Changing side chains in a minibinder to an MD-2-related protein

The target was an MD-2-related lipid-recognition domain-containing protein from Araneoidea.

Target sequence: MYLKALFFALVINYAASEQVPFVPCKGQSAVLSVAITPCNSKQIEGWKTCLLPHESRVRVEAAVLAPFSASQLEVVASANLNGHTIPLPNSGSNPCLENITPGCPVKEDRMYIFTFHFDVLKYYPSGRMQILFLVRDKKSKRNIGCVKLPVVIRGH

Starting minibinder: GISPEEREELREAVAALVPKILRDARQYQAADAAYRESGGSDDADAFKEIRDAYKDDLEQAARALRRLLRKLGLLPDDEEDEQ

Structure prediction before any mutation:
Amino acid sequence: MYLKALFFALVINYAASEQVPFVPCKGQSAVLSVAITPCNSKQIEGWKTCLLPHESRVRVEAAVLAPFSASQLEVVASANLNGHTIPLPNSGSNPCLENITPGCPVKEDRMYIFTFHFDVLKYYPSGRMQILFLVRDKKSKRNIGCVKLPVVIRGH
Amino acid sequence: GISPEEREELREAVAALVPKILRDARQYQAADAAYRESGGSDDADAFKEIRDAYKDDLEQAARALRRLLRKLGLLPDDEEDEQ
Repeated sequence: MYLKALFFALVINYAASEQVPFVPCKGQSAVLSVAITPCNSKQIEGWKTCLLPHESRVRVEAAVLAPFSASQLEVVASANLNGHTIPLPNSGSNPCLENITPGCPVKEDRMYIFTFHFDVLKYYPSGRMQILFLVRDKKSKRNIGCVKLPVVIRGH
Repeated sequence: GISPEEREELREAVAALVPKILRDARQYQAADAAYRESGGSDDADAFKEIRDAYKDDLEQAARALRRLLRKLGLLPDDEEDEQ
């Protein structure tokens, strides 16, 4: 009864977040949906795109149906700018510490919310970028979840 | 059997998969239409890759849905492998 109440409260909070489209990663992805908070969205070439100001901090949340059971996970996070891939600061981190609800280990066919923050640093160039967030089993390197998020970094 | 709590969690996962499958199907159709209408080699390749990514994601979601429905007893169990 307490576990159901906690899970239900989590689903309600996530469902209130603004959902955004994402590009599935090739090969393996169990991502059900993605939310970005806050998102000053605009339609750019038919795609709902968040406009992210410099010096802002956004929360990226993904609902994931775990495709297999795993206890040791790692994050791969990067940005693609003009064909160049740049690692983000949270790449290589252990998401089990504070980034997975209800927590690790993840169990096959159970739902989880993965939460990450993206800091838009003042020296990031303005313009379009694509953010990759990937969580994988540290031992096997198999993906638990992976998304590509087109966003726009704007001045101000 | 599975516990009542596990059964409820599986039901909630099934409920989340249905709208995802519908969204993947719509995105596949939109990308395929854009691919067919593009005519240009650079733009066409991009739409084709997006279309193929949604097709792959849709197939994975469909497999997950069937697996969850079997765990819930809502599909026949045909995992006998004596054959």

All structures and outcomes here came from computational predictions of the binding interface, not from measurements.

The first trial made the changes L17M/R67Y, and the binder's predicted association with the target deteriorated sharply. In the starting design, Leu17 on the binder's first helix lay against target Leu32 and Leu65, while Arg67 on its second helix formed salt bridges with target Glu108 and Asp109. The variant could not be placed reliably on the target, so its contacts were unknown. Removing a positive charge beside acidic residues was a plausible cause, but the more flexible methionine could also have contributed. Neither change was kept.

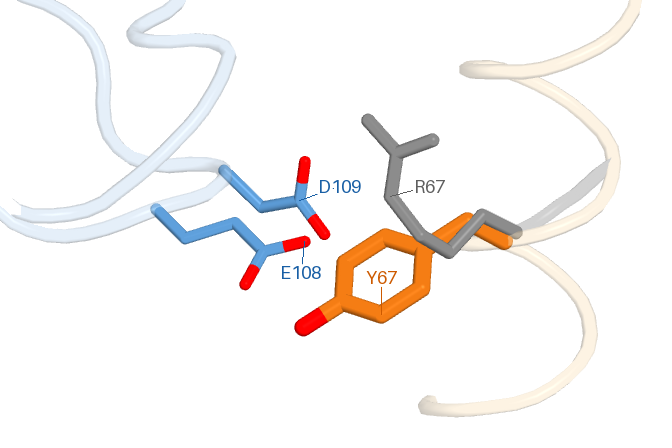
R67Y, overlaid on the earlier design's pose near target Glu108 and Asp109, with the old side chain gray, the new one orange and target residues blue. In every panel, a dashed line is a polar contact in that particular model; the text goes by what most predictions agree on, which may be fewer bonds.

For the L17A/Q60L variant, predicted binding was far worse than for the starting design. Alanine shortened the side chain facing target Leu32 and Leu65. Leucine removed the amide through which binder Gln60 had hydrogen-bonded to the backbone of target Gly27 and Ser29, in a loop. No dependable binding arrangement emerged, and this trial alone could not separate the effects. The starting design stayed.

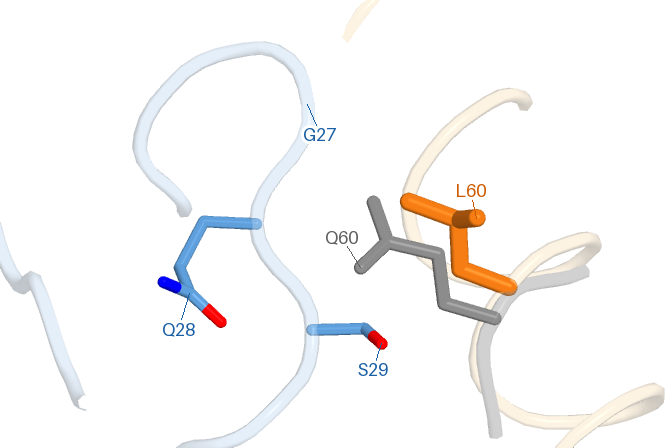
Q60L with target Gly27, Gln28 and Ser29.

The next variant carried K20Y, and its computed affinity fell far below that of the starting design. Binder Lys20, on the first helix, had rested against target Val31 and Leu32 and donated a hydrogen bond to the Val31 backbone. Lysine can do both because its slender hydrocarbon chain ends in an amino group. A rigid, bulky ring may have been unable to fit the same space, though the modelled complex was too uncertain to show this. The change was dropped.

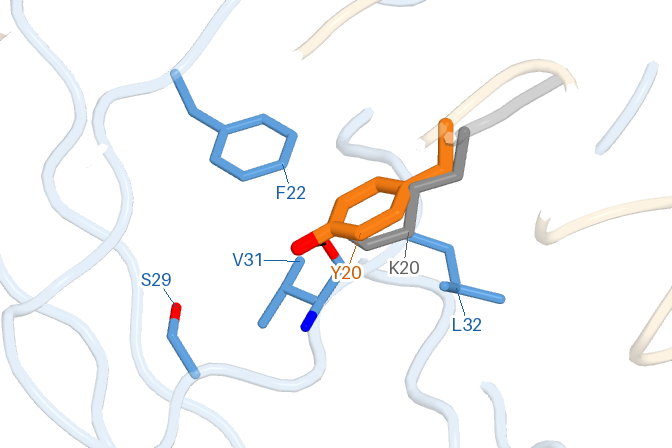
K20Y with target Phe22, Ser29, Val31 and Leu32.

The E9Q/A30H variant's predicted affinity was higher than that of the starting design. On the first helix, binder Glu9 had formed a salt bridge with target Arg110, whereas Gln9 hydrogen-bonded to that arginine and lay against it. Farther along the helix, neither Ala30 nor His30 made steady contact with the target. Binder Arg67 meanwhile lost its salt bridge to target Glu108 and its packing against Asp109. The neutral amide may have fitted Arg110 more closely, but neither change was tested alone. Both were carried forward in the new best design so far.

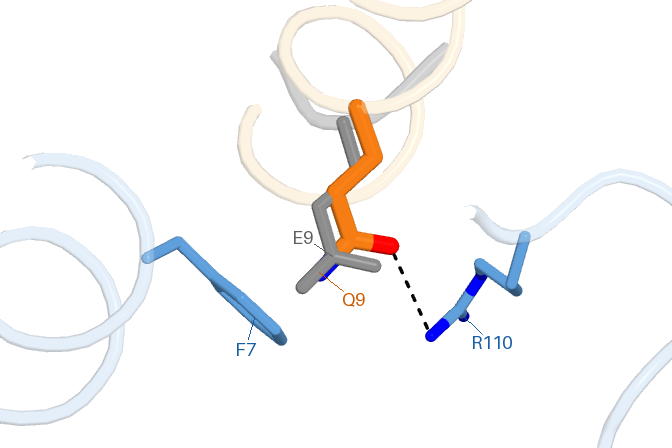
E9Q with target Phe7 and Arg110.

The predicted outcome of A53H was a large loss of binding. Binder Ala53, on the second helix, had only grazed target Pro24. The larger histidine reached target Lys26, but binder Ala13 and Ala16 lost their packing against target Met111. The added bulk may have shifted the binder, gaining a local contact at the expense of distant ones. Ala53 was retained.

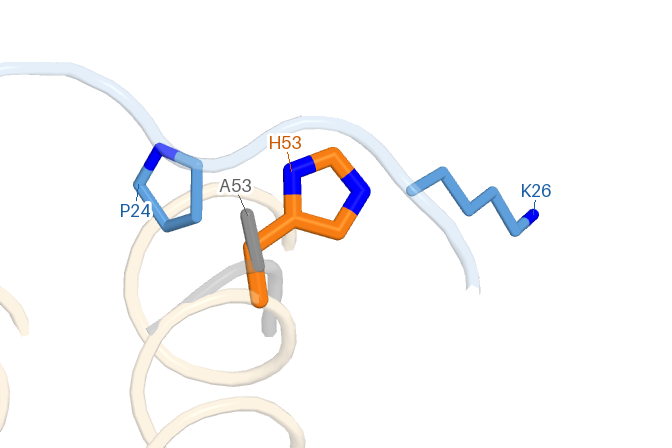
A53H with target Pro24 and Lys26.

With Q60K, modelled binding moved downward. In the best design so far, binder Gln60 only brushed target Gly27, Gln28 and Ser29. Lysine kept faint contact with Gly27 and Gln28 but not Ser29, and binder Ala13 lost its packing against target Met111. A neutral amide may have suited this loop better than a longer, charged side chain, although such light contacts explained little. The change was discarded.

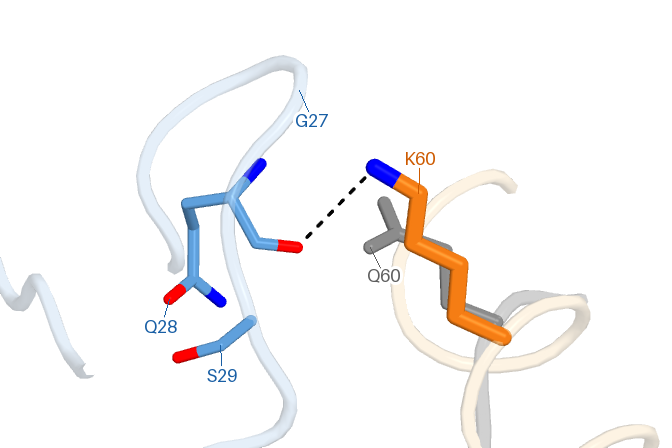
Q60K with target Gly27, Gln28 and Ser29.

With E5R, the predicted association seemed to hold. Binder Glu5, near the start of the first helix, had leaned against target Lys4, while arginine found no lasting partner. Reversing the charge and losing that contact made little difference, which suggested that the contact contributed little. The best design so far kept Glu5.

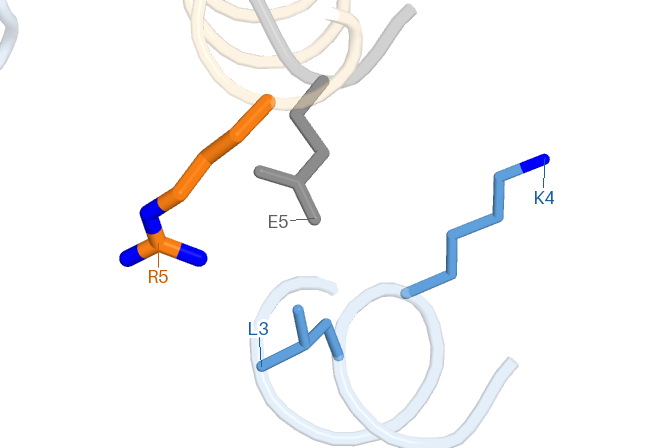
E5R with target Leu3 and Lys4.

For the Q27N variant, the interface was predicted to bind better. Both glutamine and asparagine at this first-helix position made only marginal contact with target Trp47. The difference appeared nearby, where binder His30 now packed against target Gly46 and Trp47, and binder Ala31 against Trp47. Shortening the side chain by a methylene group may have let this end of the helix settle against the tryptophan. Q27N joined E9Q/A30H in the best design so far.

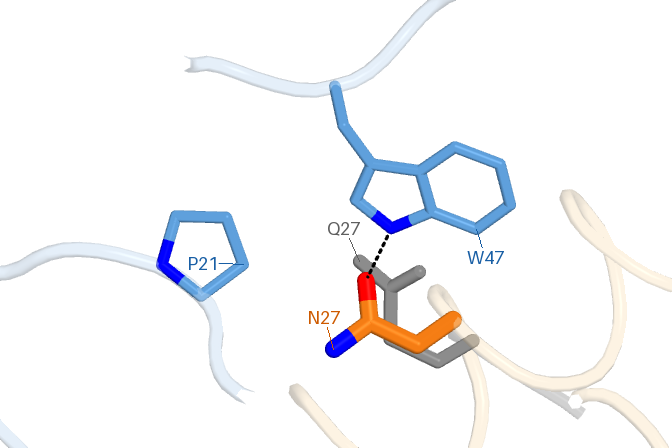
Q27N with target Pro21 and Trp47.

A34L was then made on the binder, and computed affinity increased relative to the best design so far. Ala34, about a helical turn beyond His30 and Ala31, had made no steady contact with the target. Leucine reached target Trp47, and binder Phe47 on the second helix gained packing against target Glu45. The broad indole ring of tryptophan is a good partner for a nonpolar side chain, and covering more of it probably accounted for the gain. The best design so far became E9Q/Q27N/A30H/A34L.

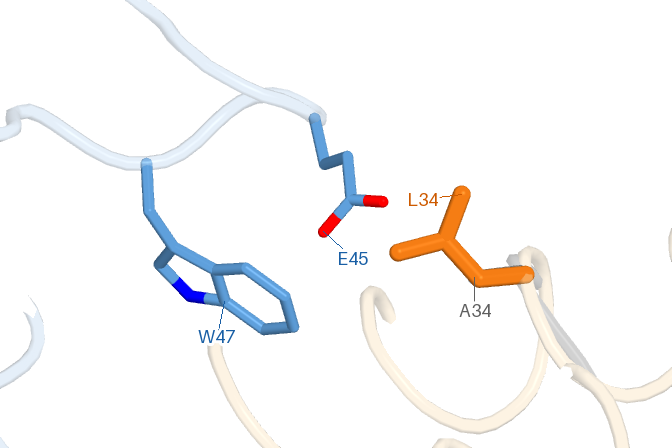
A34L with target Glu45 and Trp47.

The E49D variant's expected affinity was about the same as that of the best design so far. Neither acidic side chain at this second-helix position engaged the target consistently. Elsewhere, a salt bridge between binder Glu6 and target Arg110 disappeared without evident cost. The change was not carried forward.

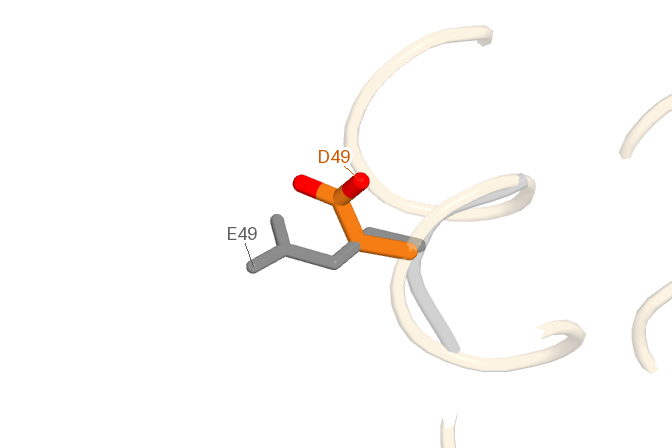
E49D, with no target residue close enough to be drawn.

The outcome of Y54H was no real shift in predicted binding. Binder Tyr54, on the second helix, had lain against target Pro24 and hydrogen-bonded to the backbone of target Phe22. Histidine kept the proline contact but lost the hydrogen bond. Aromatic rings often stack well against proline, so the ring may have mattered more than the bond. With nothing gained, Tyr54 stayed.

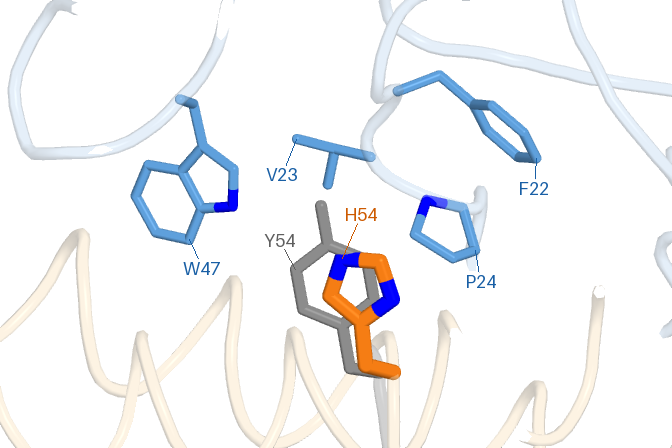
Y54H with target Phe22, Val23, Pro24 and Trp47.

With L17F/D57Y, modelled binding moved steeply downward. Binder Leu17 had contacted target Leu32 and Leu65, and binder Asp57 on the second helix had sat against target Pro24. Both replacements introduced large rings, and either might have crowded the interface. The prediction gave no trustworthy placement from which to tell. Both changes were dropped.

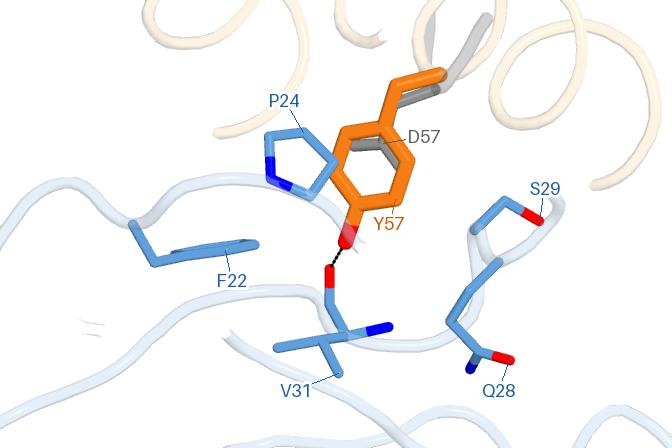
D57Y with target Phe22, Pro24, Gln28, Ser29 and Val31.

With Y54L, the predicted association deteriorated greatly. Like histidine, leucine kept contact with target Pro24 and lost the hydrogen bond to Phe22, so that bond alone was unlikely to explain the result. This time, binder Asn27 also exchanged a hydrogen bond to target Trp47 for simple packing, binder Ala31 lost its packing against that tryptophan, and binder Phe47 came away from target Glu45. A flat ring at position 54 may have supported this neighbouring patch in a way that branched leucine could not. The tyrosine was retained.

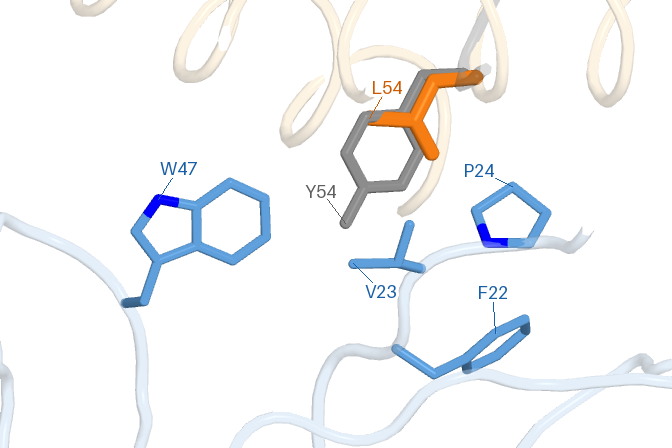
Y54L with target Phe22, Val23, Pro24 and Trp47.

For the L17A variant, the interface was predicted to bind much as before. Binder Ala17 only skimmed target Leu32 and no longer reached Leu65, so the leucine's packing appeared dispensable in this design. That pointed toward Q60L as the cause of the earlier L17A/Q60L loss. The inference was uncertain, however, because the contacts since gained around target Trp47 could have made the binder more tolerant. Leu17 was kept.

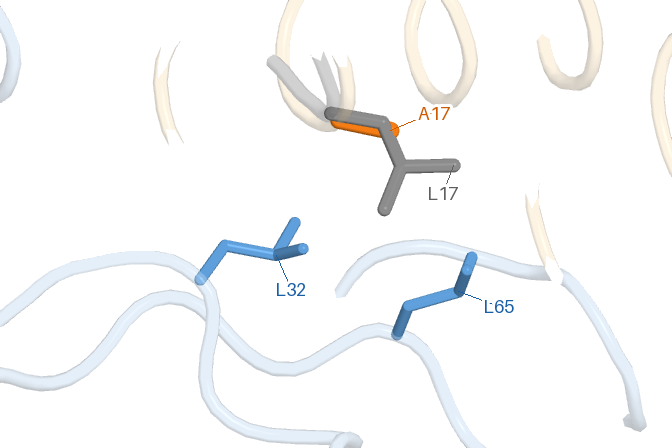
L17A with target Leu32 and Leu65.

The next variant carried Y28A, and its computed affinity roughly matched that of the best design so far. Binder Tyr28 lay on the first helix beside Asn27, but neither it nor alanine made sustained contact with the target. That probably explained why removing so large a side chain had little effect. The change was not adopted.

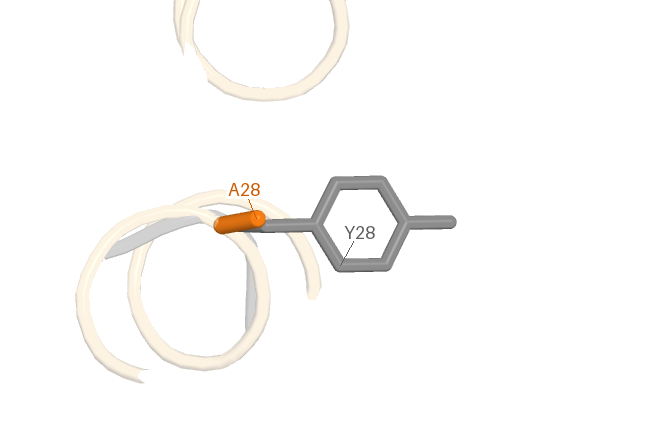
Y28A, with no target residue near enough to be shown.

The D56E/L68F variant's predicted affinity seemed the same as that of the best design so far. On the second helix, binder Asp56 had grazed target Gly27, and the longer glutamate also brushed Lys26. Binder Phe68 kept the contact that Leu68 had made with target Asp109 and added one with Leu65, while binder Glu6 lost its salt bridge to target Arg110. The added contacts brought no net benefit, and neither change was kept.

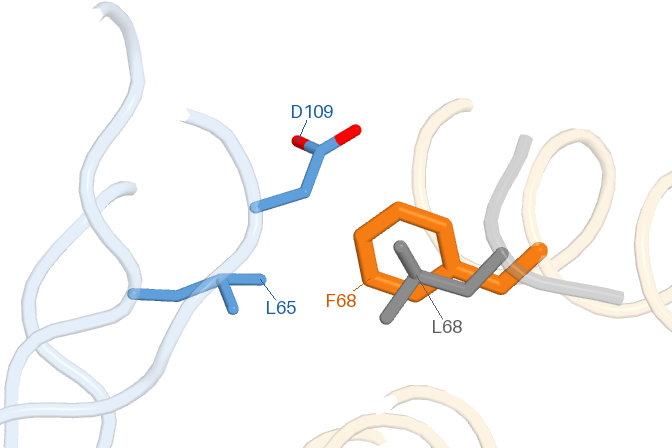
L68F with target Leu65 and Asp109.

The outcome of I50M was essentially unchanged binding in the model. Binder Ile50, on the second helix, had rested against target Trp47. Methionine preserved that contact and reached target Val23, which binder Tyr54 now also touched, while the salt bridge from binder Glu6 to target Arg110 was lost. Either nonpolar side chain appeared able to serve here, and Ile50 stayed.

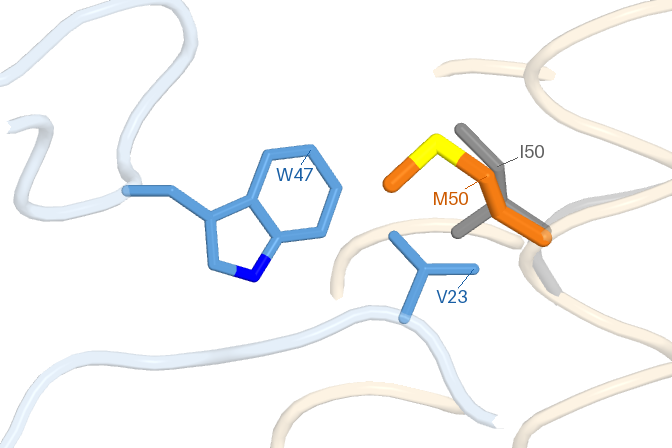
I50M with target Val23 and Trp47.

The best design overall was E9Q/Q27N/A30H/A34L. It was predicted to bind far better than the starting design, and its interface was modelled with confidence.

Final minibinder: GISPEEREQLREAVAALVPKILRDARNYQHADALYRESGGSDDADAFKEIRDAYKDDLEQAARALRRLLRKLGLLPDDEEDEQ

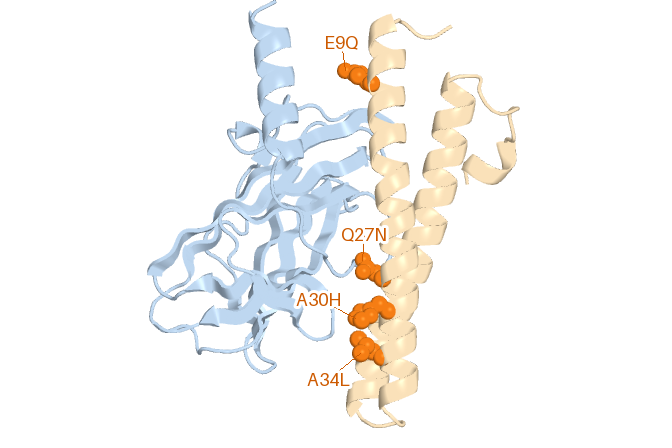
The whole final complex, with the target pale blue, the binder pale orange and the side chains changed by E9Q/Q27N/A30H/A34L as orange spheres.

Taken together, the predictions favored a binder that surrounded target Trp47. A short amide at binder position 27 and a leucine at 34 each helped as single changes, and His30, Ala31 and a nonpolar residue at 50 completed the patch. Nearby, position 54 did best with an aromatic ring, tyrosine or histidine, against target Pro24.

The rest of the favored interface was largely polar. Binder Lys20 and Arg23 hydrogen-bonded to the target backbone at Val31 and Leu32, and binder Gln60 did so at Gly27 and Ser29. Binder Gln9, introduced only together with His30, engaged target Arg110, while the positive charges of binder Arg67 and Lys71 paired with target Asp109. Of these positions, only 20 and 60 were tested singly, and both did better with their original side chains.

The predictions argued against tyrosine at binder position 20, histidine in place of the small Ala53, leucine at 54 and lysine at 60, as well as the pairs L17M/R67Y, L17A/Q60L and L17F/D57Y. Positions 5, 28 and 49 tolerated the changes tried, as did position 17 when trimmed to alanine in the improved design. The clearest predicted benefit from a larger side chain came where it reached target Trp47 and left the existing contacts in place.